How does a small protein cover an oily patch that is hemmed in by charges? That was the problem posed by this site on a recombinase from Bacillota, where leucine and valine side chains lay among lysine, arginine and acidic groups.

The target, possibly a single domain of the protein, had this sequence: MFYKAFVEAYNAVVEKNEHFRTKWKEELESDDVLIKVTAKRFIGIFKDATIIEEFDVVLFFKVVEKIIALNEGFLIVSLLDGTEIEIE

The starting design was a helical minibinder of 91 residues: NEEDSDELIKNIKKLKLLIWVLEDIYDEHEDDKEIRKLIKKAIKKVKEKAYSPKNYKDQFDKVEKLIKKILKAKSPEEVAELLKEILEVLQ

Folding the sequences together gives this model.
């Protein structure tokens, strides 16, 4: 099941908040309206975010584009902003 | 088959993001009931097309271009006319 992979990927983003906040702040200046709106929403979602321990279906649908199964049990969680997090 | 699935997922992503942009425009026009009504209709039509987003890619691309014009519009009248064009594209 992909629930654990989402929790791990979400928490990885929360733990690297300064890196992602810088990325999204730069994207607010994009000429691409879809990049801008995604950055705005992700800044809001992650602004006061803390680590989660359980799957949150509402949060999952707010941030996840897809989960890709790779060989040997690796997963990639792809977020709506283009971020890809690899999970074992 | 897998490339068709990727295109469908990308179109679903674009649909979600277009709804977010329409919601932002809605919030920016708090005092304009006609614009808010037009935006609610547009959001409803975008959601109705979610069942077959692959068939509506060209419509979603046209809506995105019209939204870019709305973001540069200089009057509420221009915004309302562009929203009516979006509704014609989505009908």
């Amino acid at each position: 099941m992909f629930y654990k992979a989402f929790v791990e990927a979400y928490n990885a983003v929360v733990e690297k908040n300064e890196h992602f906040r810088t990325k999204w702040k730069e994207e607010l200046e994009s000429d691409d309206v879809l990049i801008k709106v995604t950055a705005k929403r992700f800044i809001g979602i992650f602004k006061d975010a803390t680590i989660i321990e359980e799957f949150d279906v509402v949060l999952f649908f707010k941030v996840v584009e897809k989960i890709i199964a790779l060989n040997e049990g690796f997963l990639i969680v792809s977020l709506l902003d283009g971020t890809e997090i690899e999970i074992e | 088959n897998e490339e068709d699935s990727d295109e469908l997922i990308k179109n679903i992503k674009k649909l979600k993001l277009l709804i977010w942009v329409l919601e932002d425009i809605y919030d920016e026009h708090e005092d304009d009931k006609e614009i808010r009504k037009l935006i609610k209709k547009a959001i409803k039509k975008v959601k109705e097309k979610a069942y077959s987003p692959k068939n509506y890619k060209d419509q979603f691309d046209k809506v995105e271009k019209l939204i870019k014009k709305i973001l540069k519009a200089k009057s509420p009248e221009e915004v309302a006319e562009l929203l009516k064009e979006i509704l014609e594209v989505l009908q």

Every structure and binding outcome here was a computational estimate, and none was measured. A script chose the substitutions, and each mutant was built from and compared with the best design so far, the current lead.

The first mutant, with glutamate in place of Asp24 on the binder's first helix, was predicted to bind far worse. The aspartate had formed salt bridges with the target's Lys40 and Arg41, whereas the mutant could not be placed reliably on the target. Since the charge was unchanged, the extra methylene may have spoiled the geometry of that pairing.

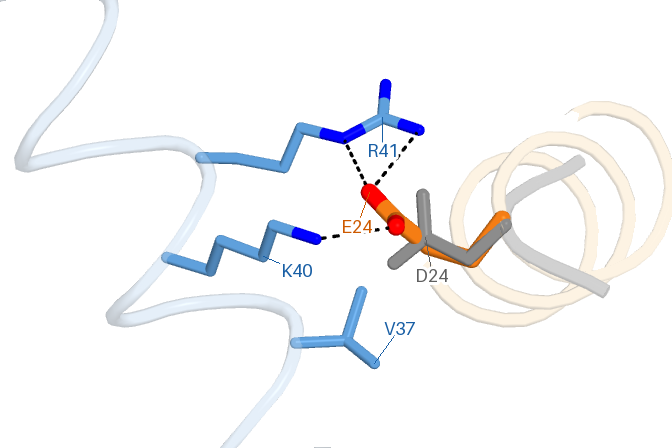
Glutamate in place of Asp24, with the old side chain gray, the new one orange, and target residues Val37, Lys40 and Arg41 blue. Here and below, any dashes link polar atoms that lie close in one sampled model; the text counts only contacts that most of the models share.

Next came leucine in place of Ile9, alanine in place of Leu17, serine in place of Asp24 and aspartate in place of Glu64, a combination predicted to be very harmful. Ile9 had rested against the target's Lys66, Leu17 and Glu64 against its Leu34, and Asp24 had supplied salt bridges. No convincing complex emerged, perhaps because several side chains were shortened at once.

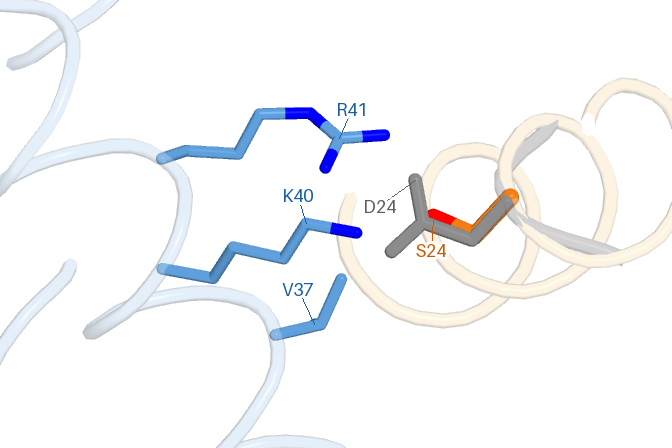
Serine in place of Asp24, overlaid on the earlier design's pose, with target Val37, Lys40 and Arg41.

With glutamine in place of Asp6, leucine in place of Val21, arginine in place of Glu64 and methionine in place of Leu71, predicted binding was much worse. Asp6 had made no lasting contact, but the others had covered the target's oily Val33, Leu34 and Val37. Bulkier groups may have crowded that patch, though the modelled arrangement was too uncertain to tell.

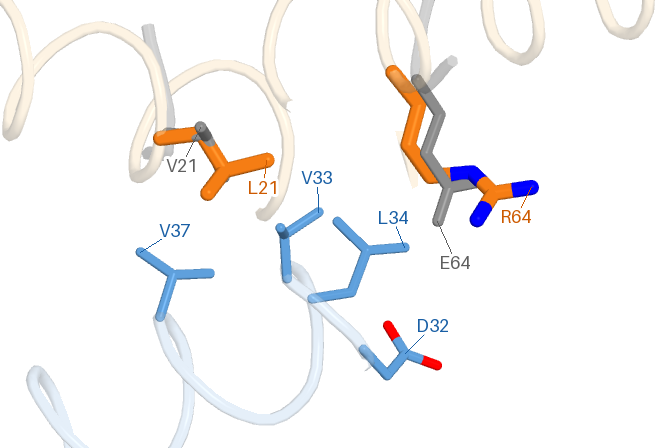
Leucine in place of Val21 and arginine in place of Glu64, beside target Asp32, Val33, Leu34 and Val37.

A mutant carrying lysine in place of Leu18, glutamate in place of Asp24, aspartate in place of Glu64 and valine in place of Leu71 was predicted to bind far worse, with no dependable fit. Leu18 had only grazed the target's Leu34. The substitution at position 24 had been damaging alone, so it might have sufficed here.

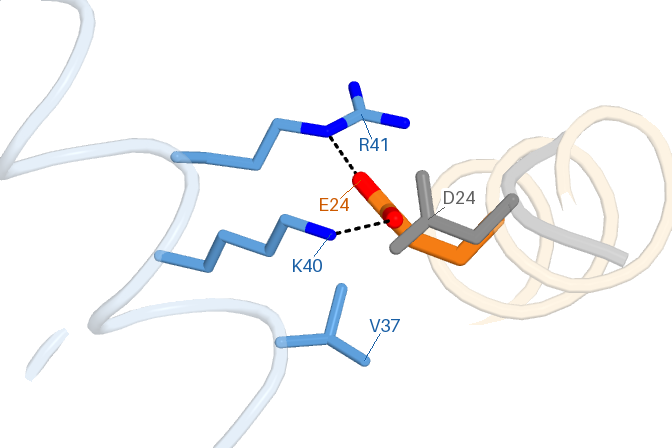
Glutamate in place of Asp24 in this combination, near target Val37, Lys40 and Arg41.

Isoleucine in place of Lys16, on the first helix, was predicted to be very harmful. The lysine had merely brushed the target's Phe61 and Val64, yet the mutant had no clear orientation on the target. Such light contacts did not explain so large a loss.

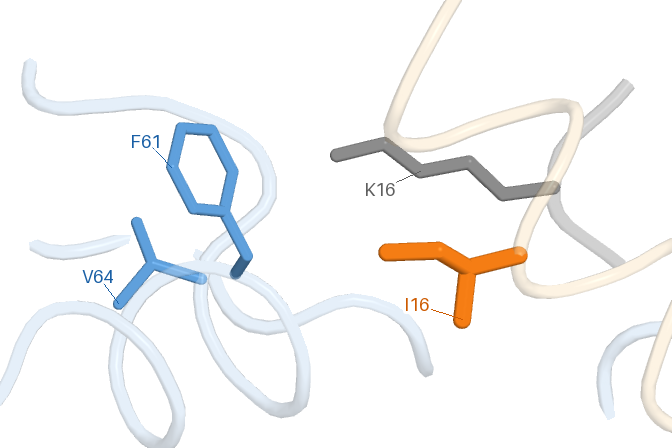
Isoleucine in place of Lys16, with target Phe61 and Val64.

Leucine in place of Ile9, arginine in place of Lys13, glutamate in place of Lys14 and methionine in place of Leu17 together made predicted binding far worse. Lys13 had lain against the target's Glu65 and Leu80, forming a salt bridge with the former and a hydrogen bond to the latter's backbone. Lys14 and Leu17 had leaned on the target's Leu34. Without a trustworthy complex, the effects could not be traced further.

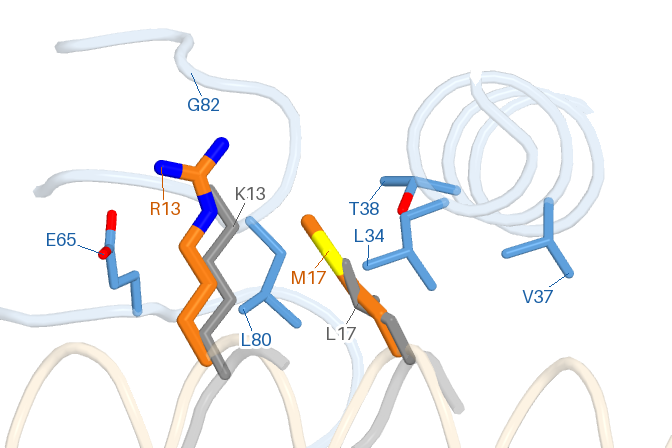
Arginine in place of Lys13 and methionine in place of Leu17, among target Leu34, Val37, Thr38, Glu65, Leu80 and Gly82.

The mutant with valine in place of Glu23 was predicted to bind much worse, and its placement was doubtful. This first-helix glutamate had paired with the target's Arg41. Valine offered no charge, so losing that salt bridge was a plausible cause.

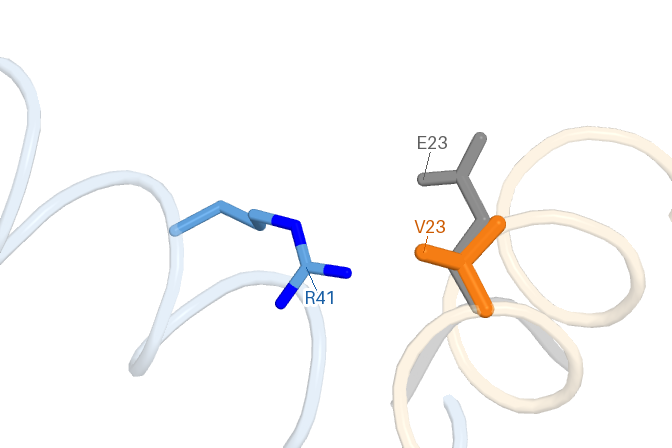
Valine in place of Glu23, superimposed on the earlier design's pose beside target Arg41.

On the third helix, lysine in place of Glu64 was predicted to be harmful. The glutamate had touched the target's Leu34 while sitting near the like charge of its Asp32. Lysine kept the Leu34 contact, formed a salt bridge with Asp32 and reached the target's Val33. Meanwhile the binder's Ile67 gained contact with Val33 and its Val21 lost it. That shift in packing may have outweighed the attractive charge pair.

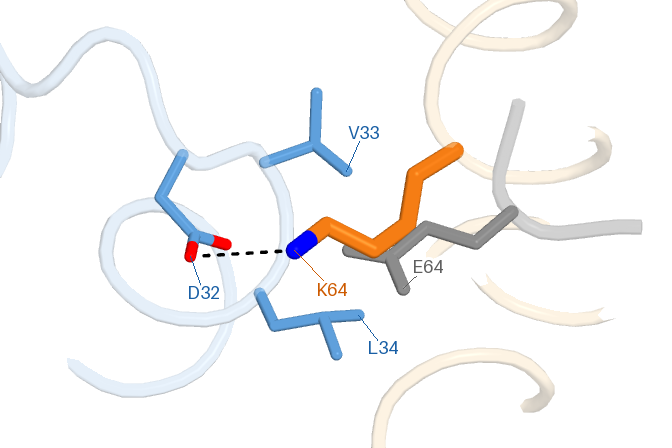
Lysine in place of Glu64, facing target Asp32, Val33 and Leu34.

Arginine in place of Ile9 was predicted to be harmless but no real help, and it was not kept. Like isoleucine, it lay against the target's Lys66. It added a salt bridge to the target's Glu65 but brought positive charge close to Lys66, so attraction and repulsion may have cancelled.

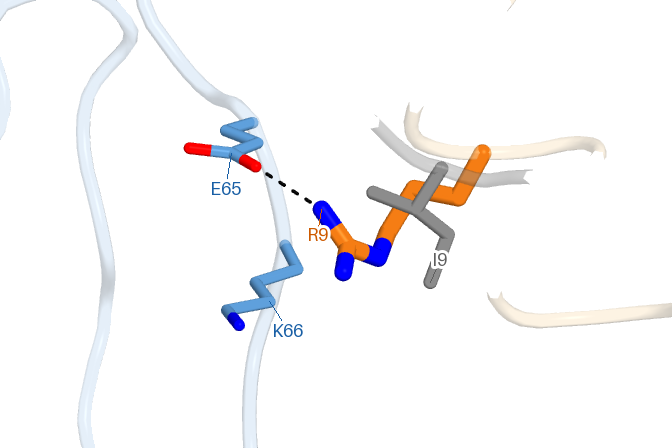
Arginine in place of Ile9, alongside target Glu65 and Lys66.

Combining arginine in place of Asp6, methionine in place of Lys13, aspartate in place of Glu23 and tyrosine in place of Leu71 was predicted to be very harmful. This removed the charge paired with the target's Glu65, shortened a partner of its Arg41 and put a ring where leucine had met its Val33. Any of these could have contributed, and no credible binding mode remained.

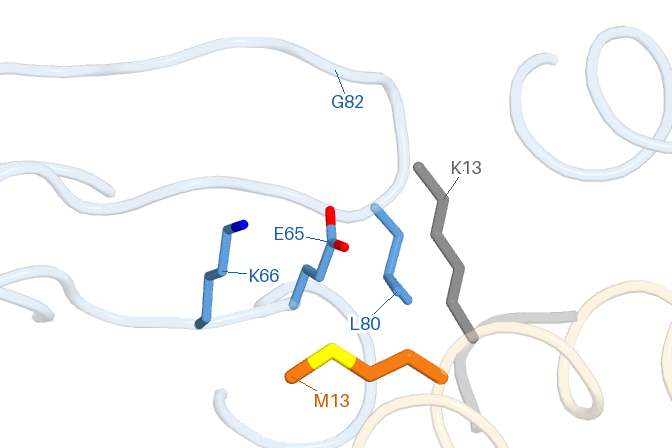
Methionine in place of Lys13, laid over the earlier design's pose, with target Glu65, Lys66, Leu80 and Gly82.

With glutamine in place of Leu17, on the first helix, the design was predicted to bind far better. Leucine had simply packed against the target's Leu34. Glutamine preserved that contact and added a hydrogen bond to the target's Thr38. Its methylenes and terminal amide apparently suited a spot where oily surface met a polar group. This mutant became the current lead.

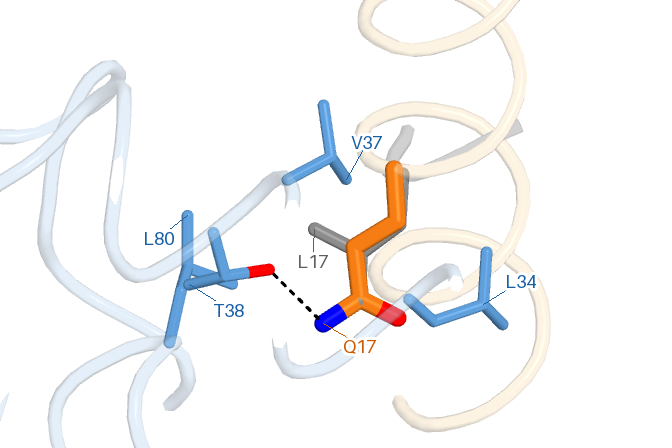
Glutamine in place of Leu17, amid target Leu34, Val37, Thr38 and Leu80.

Threonine in place of Gln17 made predicted binding far worse. It still touched the target's Leu34, but the hydrogen bond to Thr38 disappeared, probably because threonine, although polar, was too short. The binder's Lys13 also lost its salt bridge to the target's Glu65 and its hydrogen bond to the Leu80 backbone.

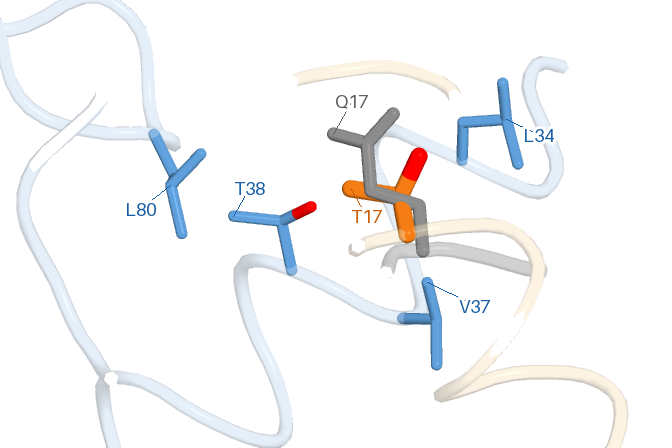
Threonine in place of Gln17, with target Leu34, Val37, Thr38 and Leu80.

Another mutant had tyrosine in place of Ile9, leucine in place of Lys13, phenylalanine in place of Gln17 and glutamate in place of Leu71, and was predicted to bind much worse. Its position on the target was unresolved. Nonpolar side chains at 13 and 17 could not reproduce the polar links to the target's Glu65 and Thr38, which was likely part of the trouble.

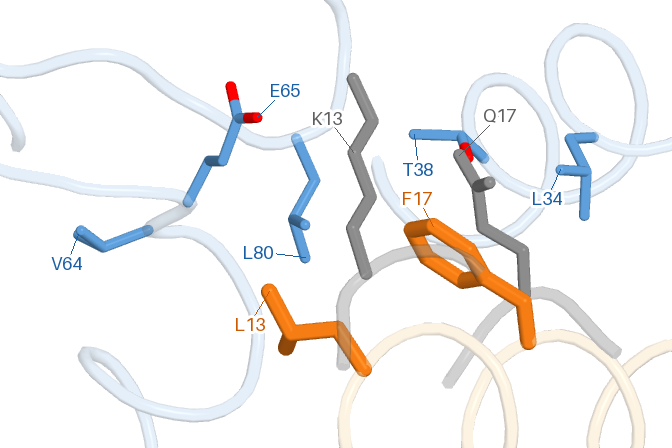
Phenylalanine in place of Gln17 and leucine in place of Lys13, near target Leu34, Thr38, Val64, Glu65 and Leu80.

Aspartate in place of Glu64, this time alone, was predicted to be very harmful. The shorter acid made no persistent contact, leaving both the target's Asp32 and its Leu34 behind, although the binder's Asp24 gained packing against the target's Lys40. Reaching Leu34 seemed to matter more than escaping a like charge.

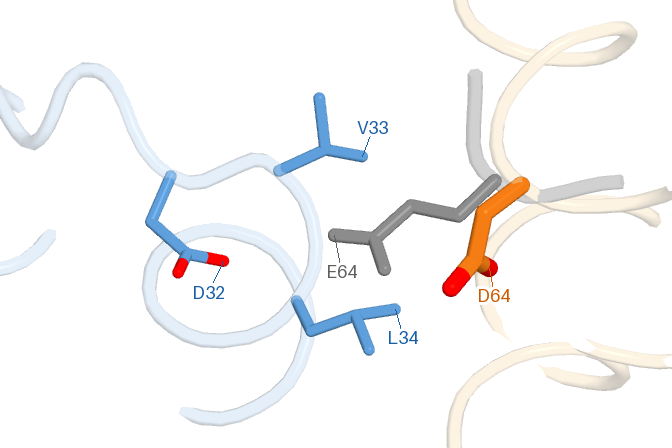
Aspartate in place of Glu64, with target Asp32, Val33 and Leu34.

Putting methionine in place of Gln17 gave a mutant predicted to bind far worse. Methionine was long enough to touch both Leu34 and Thr38 on the target, but it made no hydrogen bond. Together with the threonine result, this suggested that position 17 needed both reach and a polar tip.

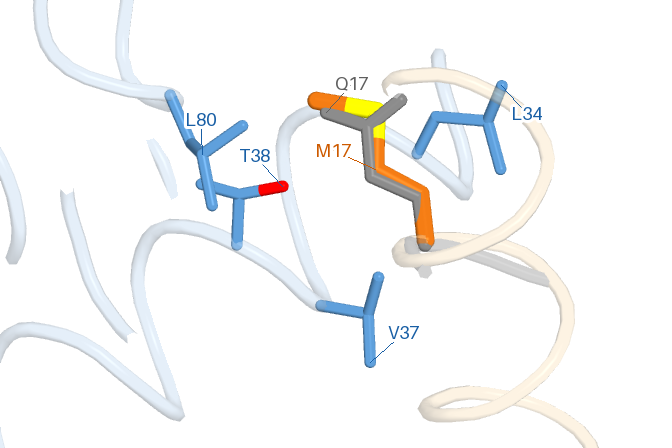
Methionine in place of Gln17, beside target Leu34, Val37, Thr38 and Leu80.

Leucine in place of Lys45, leucine in place of Ile67, asparagine in place of Lys68 and aspartate in place of Leu71 were together predicted to be helpful. Position 45, on the second helix, had no steady contact before or after, while position 67 now just skimmed the target's Val33. On the third helix, Asn68 and Asp71 both kept their predecessors' packing against Val33. Asn68 added a hydrogen bond to its backbone, and Asp71 a salt bridge to the target's Lys36. Those polar links plausibly explained the gain, but no substitution was tested separately. All four were carried into the current lead.

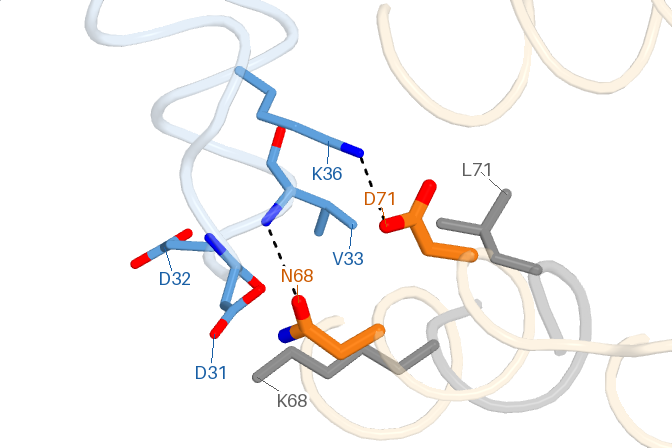
Asparagine in place of Lys68 and aspartate in place of Leu71, with target Asp31, Asp32, Val33 and Lys36.

With leucine in place of Asp24, the mutant was predicted to bind worse. Salt bridges to the target's Lys40 and Arg41 gave way to packing against its Val37 and Lys40. The binder's Lys16 gained contact with the target's Leu80, but a backbone hydrogen bond between binder Trp20 and target Arg41 was lost. The added packing apparently did not repay the missing polar interactions.

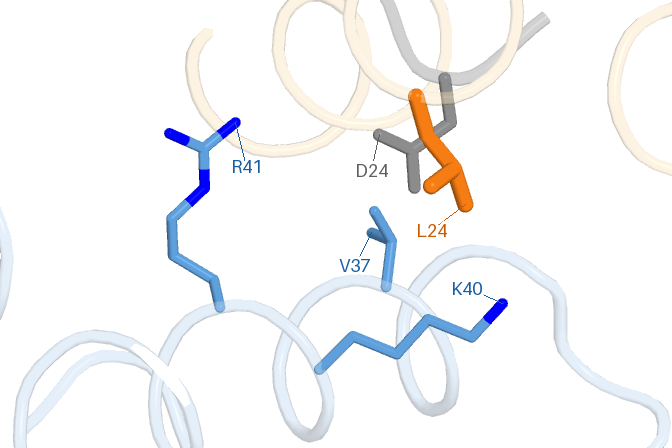
Leucine in place of Asp24, next to target Val37, Lys40 and Arg41.

The best design overall therefore carried Gln17, Leu45, Leu67, Asn68 and Asp71. It was predicted to bind far better than the start, and its interface was modelled with confidence.

Its sequence was: NEEDSDELIKNIKKLKQLIWVLEDIYDEHEDDKEIRKLIKKAIKLVKEKAYSPKNYKDQFDKVEKLLNKIDKAKSPEEVAELLKEILEVLQ

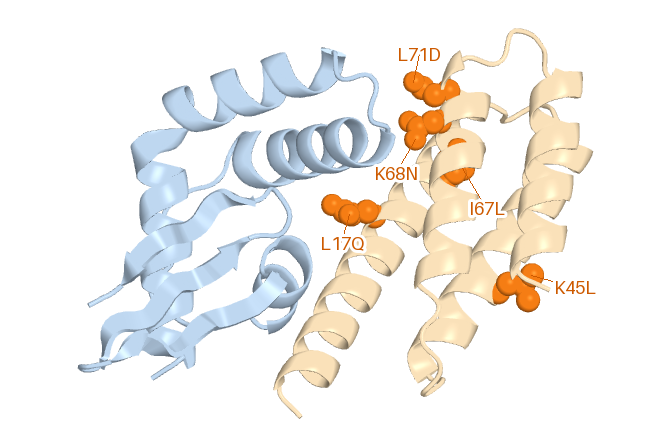
The whole final complex, with the target pale blue, the binder pale orange and side chains that differ from the start as orange spheres.

So what did this target want from a binder? On the first helix, the predictions favored a design with a nonpolar centre: Trp20 lay across the target's Val37, Thr38, Arg41 and Leu80, and Val21 covered its Val33 and Val37, although Trp20 was never varied and Val21 never alone. Beside them, the preference was for glutamine at 17, able to touch the target's Leu34 while hydrogen bonding to Thr38, and for glutamate at 23 and aspartate at 24 opposite the target's Arg41 and Lys40. Lysines stayed at 13, paired with the target's Glu65, at 14, against its Leu34, and at 16, which in the final model hydrogen bonded to the backbone of its Phe61. Position 9 accepted isoleucine or arginine.

On the third helix, the predictions favored glutamate at 64 and, as part of a group, asparagine at 68 and aspartate at 71 around the target's Val33 and Lys36. They argued against nonpolar replacements at 16, 17, 23 and 24, against a short side chain at 17, against reversing the charge at 64, and against treating aspartate and glutamate as interchangeable. The designs they preferred kept the oily patch covered while reaching polar partners along its rim.